The target was a PqqD family protein from Sphingomonas.

Target sequence: MTDTLWQRTDKWVGTEVEDSFVMINLETGTYLTLNATANAVWDVLETPQTQDAVEAALLARFDVMPTDCTTAVTSLLAKMHDMKIAGPV

Starting nanobody, numbered sequentially along the chain: QVQLVETGGGLVQPGGSLRLSCTASGFTYKYYIDHWVRQAPGKGLEWLSSISSYQNRTSYADSVKGRFTISRDNAKNTLYLQMNSLQPDDTAVYFCAREKLFPDLGATIYWGQGTQVTVSS

A model of the two together, with the target as the first chain:
């Protein structure tokens, strides 16, 4: 059940501009500036990762309760999937 | 509507101390990082210190470590920067900022309007 691997897609490219991480959708030209937690997820998903591994990486970096982290990562991965930023592999 | 308001700036002699306050209102987010940042005349922004919202994890730039202390009073919804051993090159406009974490993707940073600190004889 929790062994689903997630990975970022090639539909978006990201780069640092000034002190912000900016992503550009290659199909639409739309861009998005990632917050710190979303940027951390993007970095972790350079390679295939389970949701548990994503949560562990965030708990190591950010000051959040573990149960709230699970809820937030579930929502964040769903949003990333909907926007074609990341998905199951 | 959200707002950050800095107070406590002013003129102080070298070696002196000053405490800045940043009062937050209208925020409903549980997880965020508060920052103090300054801008000296003719220079870019310099990050000074941060404190996390849940367990008050702090960090400091090397340039202020040991002299500046960040803290927060949740009952007053107020962020503080205690500045000791001030020197003329600490002269700057000081800003507080609040960086939203979770659950969204997009970066959202709220800034105060800044307060002037001048260290001079």
């Amino acid at each position: 059940m929790t062994d689903t691997l997630w990975q970022r897609t090639d539909k978006w490219v990201g780069t640092e501009v000034e002190d912000s991480f900016v992503m550009i959708n290659l199909e639409t030209g739309t861009y998005l500036t990632l917050n710190a937690t979303a940027n951390a997820v993007w970095d972790v998903l350079e390679t295939p990762q389970t949701q548990d591994a994503v949560e562990a990486a965030l708990l190591a970096r950010f000051d959040v309760m573990p149960t709230d982290c699970t809820t937030a990562v579930t929502s964040l991965l769903a949003k990333m999937h909907d926007m074609k930023i990341a998905g199951p592999v | 509507q959200v707002q950050l308001v800095e107070t406590g700036g002013g003129l102080v002699q070298p070696g002196g101390s000053l405490r800045l306050s940043c009062t937050a209102s209208g925020f409903t987010y549980k997880y965020y990082i508060d920052h103090w940042v300054r801008q000296a005349p003719g220079k870019g922004l310099e990050w000074l210190s941060s404190i996390s919202s849940y367990q008050n994890r702090t960090s400091y730039a090397d340039s202020v470590k040991g002299r500046f202390t960040i803290s927060r009073d949740n009952a007053k919804n107020t962020l503080y920067l205690q500045m000791n051993s001030l020197q003329p090159d600490d002269t700057a406009v000081y800003f507080c900022a609040r960086e939203k974490l979770f659950p969204d993707l997009g970066a959202t940073i709220y800034w105060g309007q800044g307060t002037q600190v001048t260290v001079s004889s």

Every structure and binding outcome here came from prediction rather than measurement.

The first round made Q55N in the binder's CDR2. Q55 lay against target D63 and hydrogen-bonded to it through both backbone and side chain. The prediction for Q55N was impaired binding, so the starting design remained the template, the design on which the next mutation was made. The variant could not be placed reliably. Asparagine keeps the amide but is one methylene shorter, and may have fitted less well beside D63.

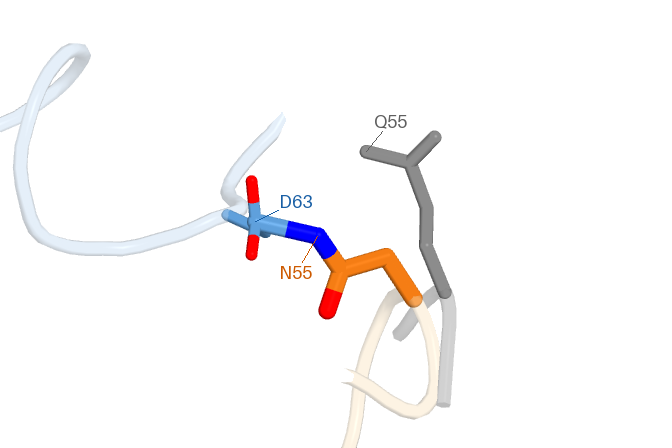
Q55N beside target D63, with the old side chain in gray, the new one in orange and the target in blue. In every panel, a dashed line is a polar contact in that particular model; a bond that most other predictions lack is treated as absent in the text.

Round two combined Q55H+A107N. Besides the glutamine at target D63, this changed A107 in CDR3, which shared a backbone hydrogen bond with target T33 and rested on T33 and N35. With both swapped in, the nanobody ended up a weaker binder in the model. It had no dependable pose, and the loss could not be assigned to either mutation.

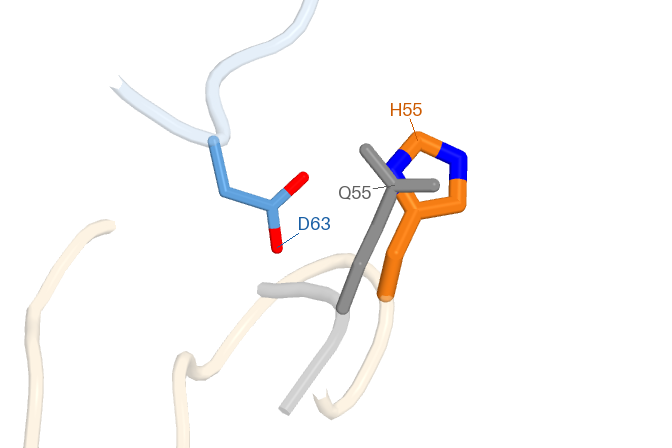
Q55H with target D63.

Round three tried L101N, at a CDR3 leucine that leaned on target T37. The mutation was flagged for a large predicted loss of affinity. No convincing complex emerged. Asparagine is close to leucine in size but polar, so the likely cost was the loss of a hydrophobic surface against the target.

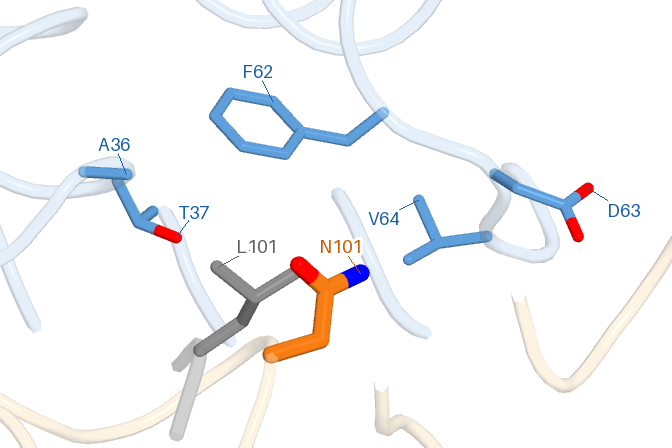
L101N among target A36, T37, F62, D63 and V64.

Round four made E99G, at a binder glutamate that only grazed target A36. E99G was expected to weaken binding severely. The binding mode became uncertain, which so marginal a contact did not explain. Perhaps the glutamate supported the base of CDR3, where glycine would allow much more motion.

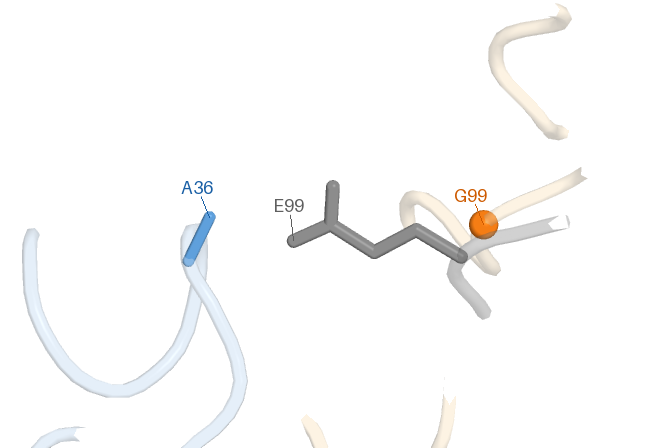
E99G next to target A36.

Round five turned to CDR1 with Y31W. The tyrosine lay across target D63, V64 and D68, hydrogen-bonding to D68 and to the backbone of M65. The model returned impaired binding for Y31W. There was no trustworthy pose to inspect, but the larger indole may have been hard to accommodate where a single ring had sat.

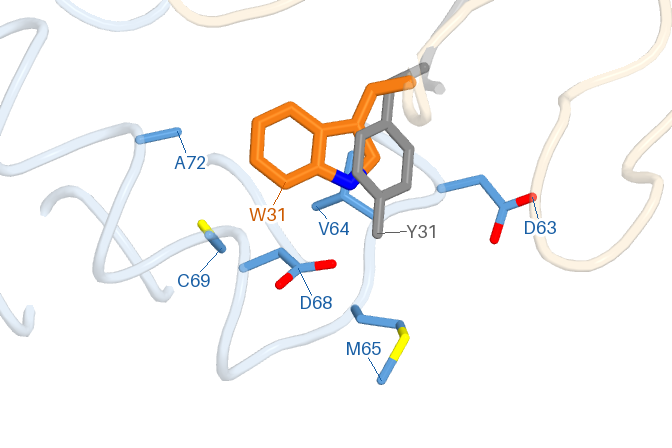
Y31W with target D63, V64, M65, D68, C69 and A72.

Round six paired S53T+Y54G in CDR2. S53 just brushed target D63, while Y54 bonded to D63 through its backbone and covered D63, V64 and M65. With these swapped in, the nanobody was predicted to bind much like the template, which was retained. T53 had no steady contact and G54 scarcely reached D63. Binder N56 now packed against D63 and hydrogen-bonded to it, while binder Q55 lost its side-chain bond there and both Q55 and R57 lost their packing. The loop seemed to have traded one grip on the aspartate for another.

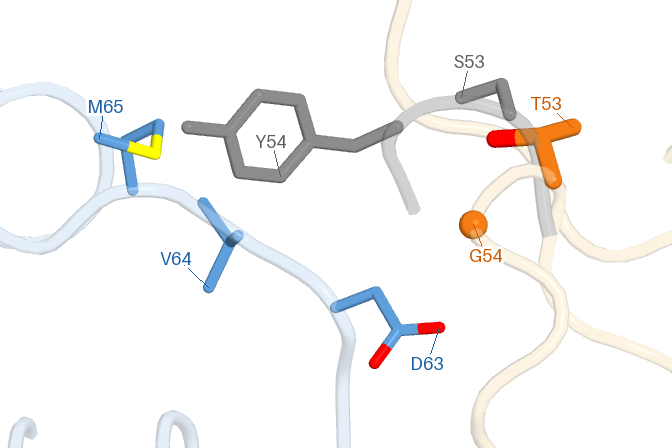
S53T+Y54G with target D63, V64 and M65.

Round seven introduced G106E in CDR3, where the glycine made a backbone hydrogen bond to target N35. The mutation was flagged for a predicted gain in affinity, and the variant became the template. E106 only skimmed target L32, T33, L34 and N35, so its contacts offered little explanation. Replacing glycine may have restrained the loop, with the carboxylate staying comfortably in water.

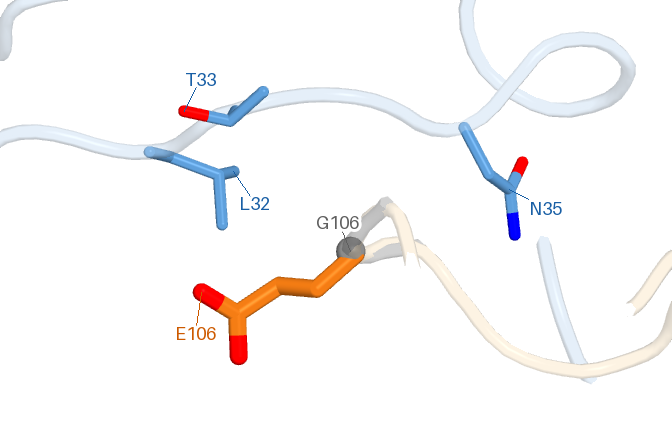
G106E alongside target L32, T33 and N35.

Round eight made Y31G, removing the binder ring that lay on target D63, V64 and D68 along with its hydrogen bonds to M65 and D68. Y31G was expected to weaken binding sharply. The model settled on no clear arrangement. Taken with the milder penalty for tryptophan, this suggested that having no ring here cost more than having an oversized one.

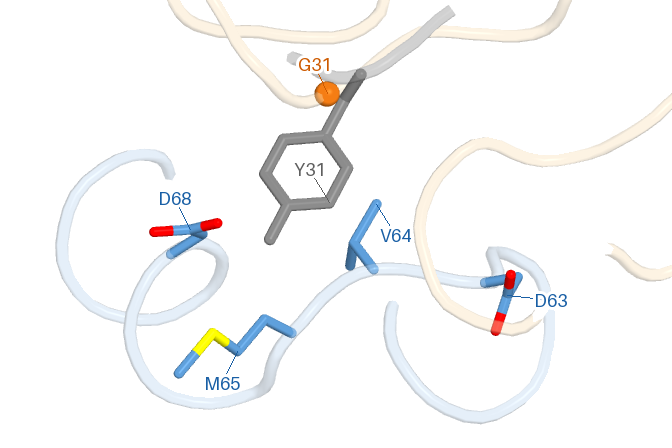
Y31G with target D63, V64, M65 and D68.

Round nine combined S52K+L105V. Binder S52 touched and hydrogen-bonded to target D63, and binder L105 nestled against target L76, K79 and M80 while pairing its backbone with that of N35. The computed result was badly impaired binding, with no reliable pose. Lysine may have been too long despite its complementary charge, or valine too short to reach the target helix; the pair did not separate these possibilities.

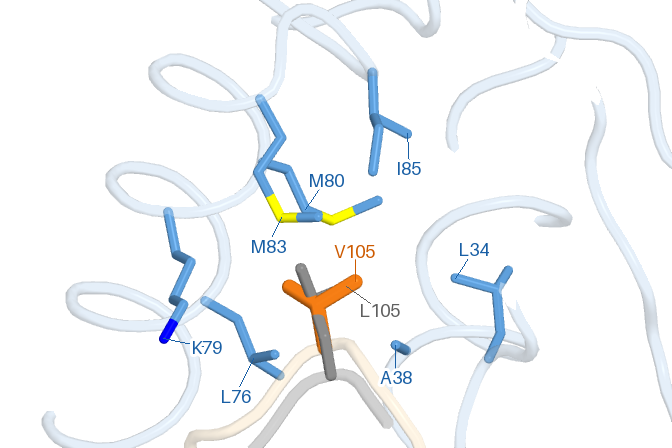
L105V among target L34, A38, L76, K79, M80, M83 and I85.

Round ten tried S52Y+D104N, changing the same serine at target D63 and a CDR3 aspartate whose backbone bonded to target N35. Once these went in, the nanobody came out a far weaker predicted binder, and its position on the target was unresolved. Tyrosine could have crowded CDR2. Losing the charge could also have mattered, although the starting design's salt bridge from D104 to target K79 was not evident in this template.

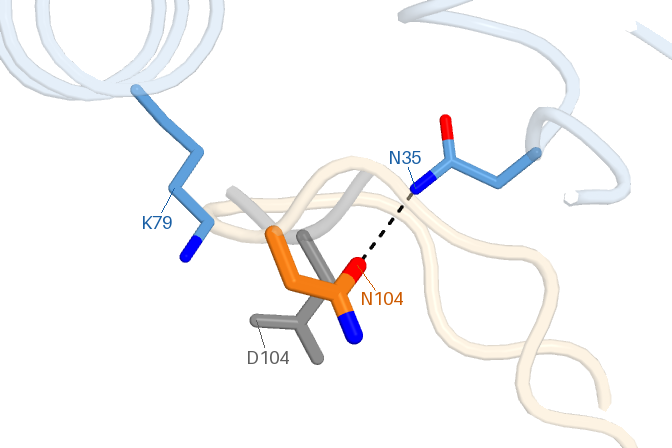
D104N with target N35 and K79.

Round eleven made L101H, at the leucine that by now touched both target T37 and F62. The model flagged a loss of affinity. Histidine kept both contacts, and binder F102 and L105 picked up target F62 and M83, respectively, but the salt bridge from binder R57 to target D63 disappeared. As with asparagine, a more polar residue seemed less suited to this patch than leucine.

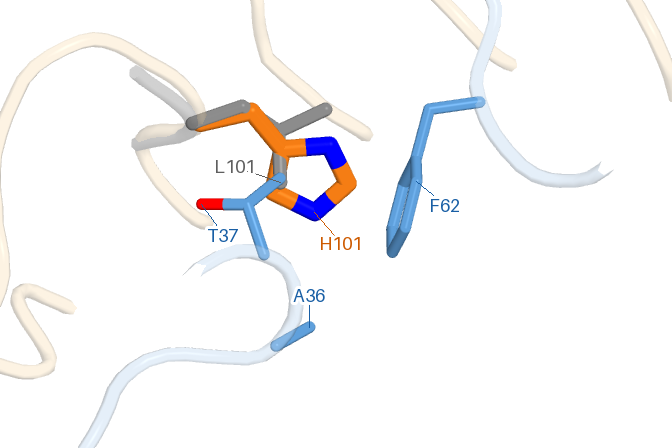
L101H with target A36, T37 and F62.

Round twelve put Q55W in place of the glutamine that hydrogen-bonded to target D63 through backbone and side chain. Q55W was expected to weaken binding. Tryptophan preserved the backbone bond and the packing, but not the side-chain bond. Binder R57 also came away from D63, losing its salt bridge, and binder Y54 left target V64. The bulky ring probably disturbed its neighbors in the loop.

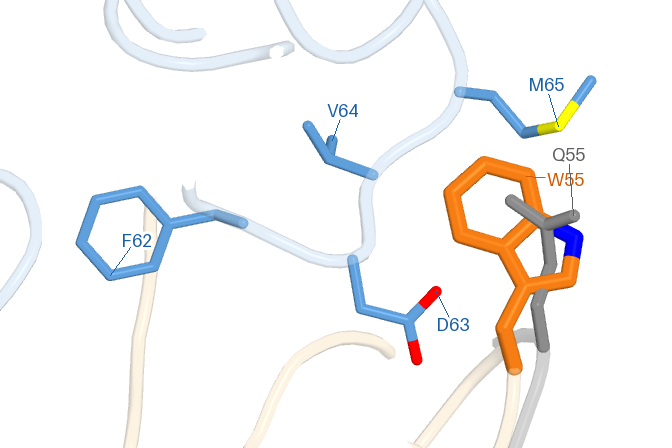
Q55W with target F62, D63, V64 and M65.

Round thirteen joined S52N+F102M. The serine bonded to target D63, and the CDR3 phenylalanine sat among target T37, L58, V64 and A72. The model's verdict was greatly impaired binding, without a credible complex. Flexible methionine may have filled that largely hydrophobic hollow less well than a rigid ring, though the larger residue at binder position 52 could equally have contributed.

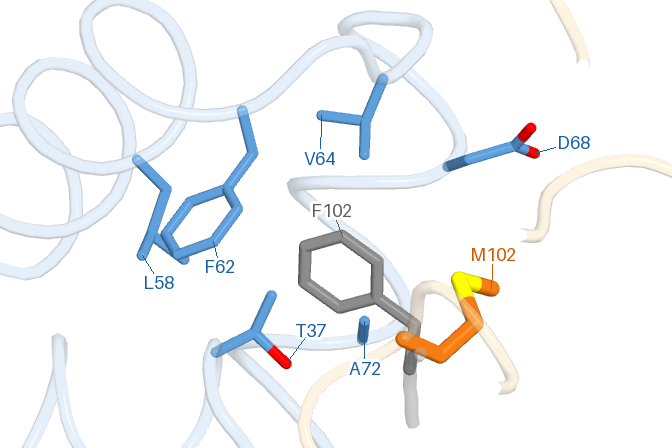
F102M among target T37, L58, F62, V64, D68 and A72.

Round fourteen made N56G, at a CDR2 asparagine with only a glancing contact to target D63. With glycine swapped in, the nanobody ended up a stronger predicted binder, and this became the template. G56 was just as peripheral, but binder F102 regained a backbone hydrogen bond to target T37. Local contacts did not account for the gain. Glycine tolerates unusual backbone angles and may have eased the CDR2 turn.

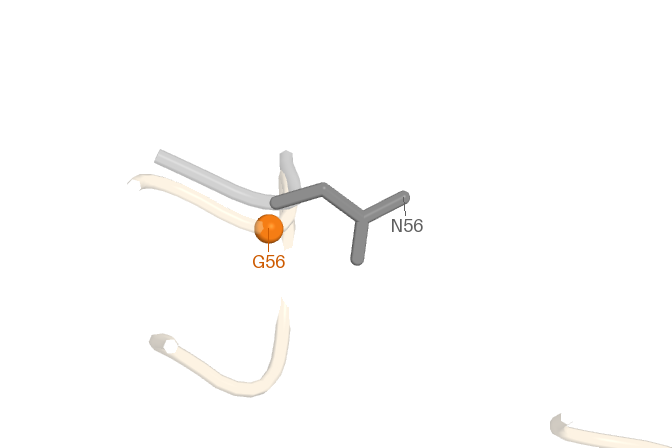
N56G, with no target residue near enough to be drawn.

Round fifteen combined F102S+E106R in CDR3. F102 contacted target T37, L58, V64, A72 and L76, with its backbone bonded to T37, while E106 rested on target L32 and made a backbone bond to N35. The pair was flagged for a steep drop in predicted affinity, and no pose could be trusted. Serine would have left the hydrophobic hollow mostly empty, but that effect could not be separated from the charge reversal.

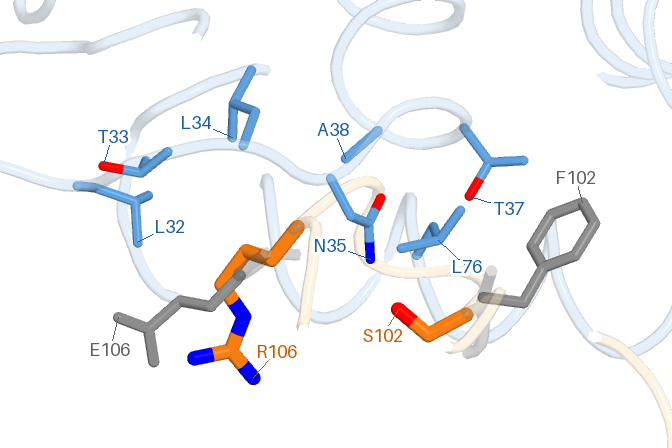
F102S+E106R laid onto the earlier design's pose, with target L32, T33, L34, N35, T37, A38 and L76.

Round sixteen changed that glutamate alone, with E106F, at its contact with target L32 and N35. E106F was expected to weaken binding considerably. The ring reached target L32 and M83, but the backbone bond to N35 was gone, binder A107 no longer rested on N35, and binder L101 lost target F62. Accommodating the ring may have pulled CDR3 out of register.

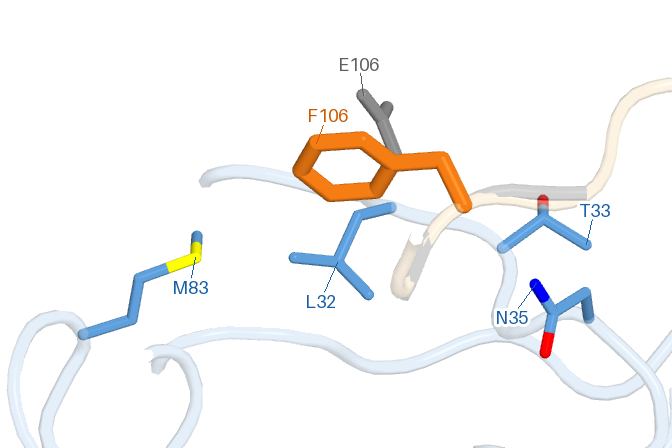
E106F with target L32, T33, N35 and M83.

Round seventeen paired Y31F+S52G. The tyrosine then lay on target V64 and D68 and hydrogen-bonded to D68 and the M65 backbone, and the serine still held target D63. The model gave improved binding, and both mutations entered the template. F31 packed against target D68 and A72, while G52 hardly met D63. Binder R57 gained a backbone bond to D63 as binder Q55 lost its side-chain contacts there, and binder F102 extended to target C69 and V73. Trimming the two side chains may have let the nanobody seat more closely, though neither mutation was tested alone.

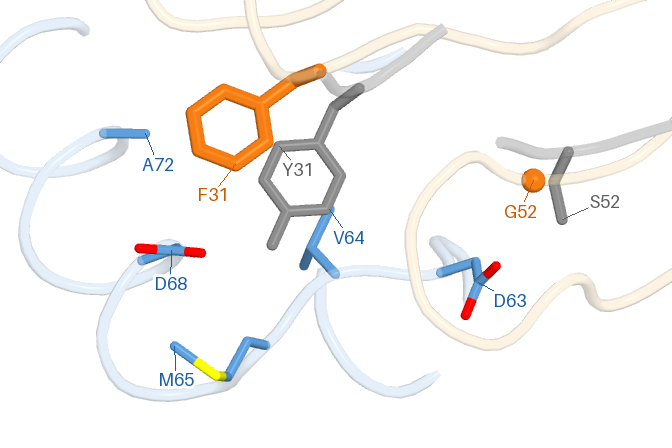
Y31F+S52G with target D63, V64, M65, D68 and A72.

Round eighteen made P103M, at a CDR3 proline that sat on target A72 and accepted a backbone hydrogen bond from K79. With methionine in its place, the nanobody was modelled as a weaker binder. M103 made only faint contact with K79, binder F102 withdrew from target C69 and V73, and binder L105 from target M83. Proline's rigidity probably helped aim those two hydrophobic neighbors.

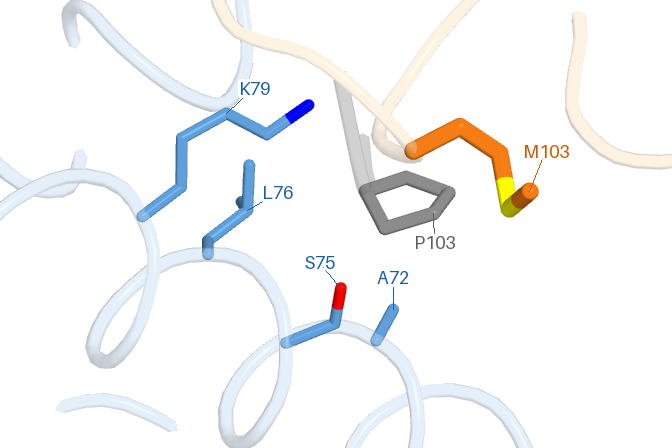
P103M with target A72, S75, L76 and K79.

The best design overall was the template from round seventeen, carrying Y31F+S52G+N56G+G106E. Its predicted binding was far better than that of the starting design, and its interface was modelled with moderate confidence.

Final sequence: QVQLVETGGGLVQPGGSLRLSCTASGFTYKFYIDHWVRQAPGKGLEWLSSIGSYQGRTSYADSVKGRFTISRDNAKNTLYLQMNSLQPDDTAVYFCAREKLFPDLEATIYWGQGTQVTVSS

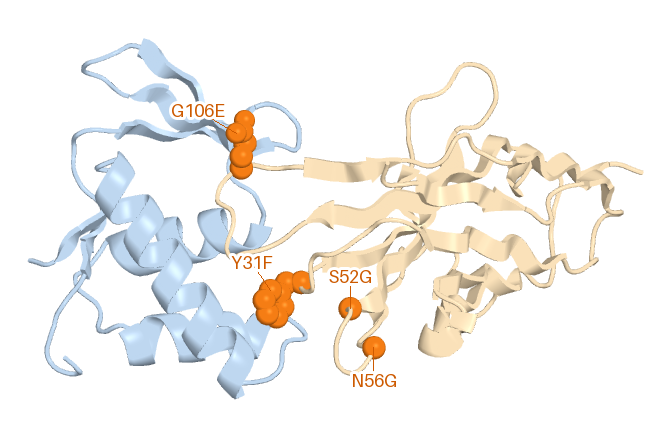
The whole final complex, with the target in pale blue, the binder in pale orange and the side chains that differ from the start as orange spheres.

For this target, the predictions favored a firmly shaped CDR3 presenting hydrophobic side chains. Binder L101 covered target T37 and F62; binder F102 filled the hollow lined by target T37, L58, V64, C69, A72, V73 and L76; and binder L105 met target L34, L76, M80, M83 and I85. Proline was preferred to methionine at binder position 103, and glutamate to glycine or phenylalanine at 106. The backbones of binder D104, L105 and A107 fastened the loop to target T33 and N35, while salt bridges joined binder D104 to target K79 and binder K30 to target D68.

Elsewhere on the binder, they favored a single aromatic ring at 31, glutamine at 55 and glycine at 56, with glycine at 52 supported only together with F31. That CDR2 held target D63 largely through backbone hydrogen bonds from binder positions 54 to 57. The predictions argued against polar replacements at 101, glycine at 31 or 99, and tryptophan at 31 or 55. Larger residues at 52 and replacements for F102 or L105 also looked best avoided, although that evidence came only from paired mutations.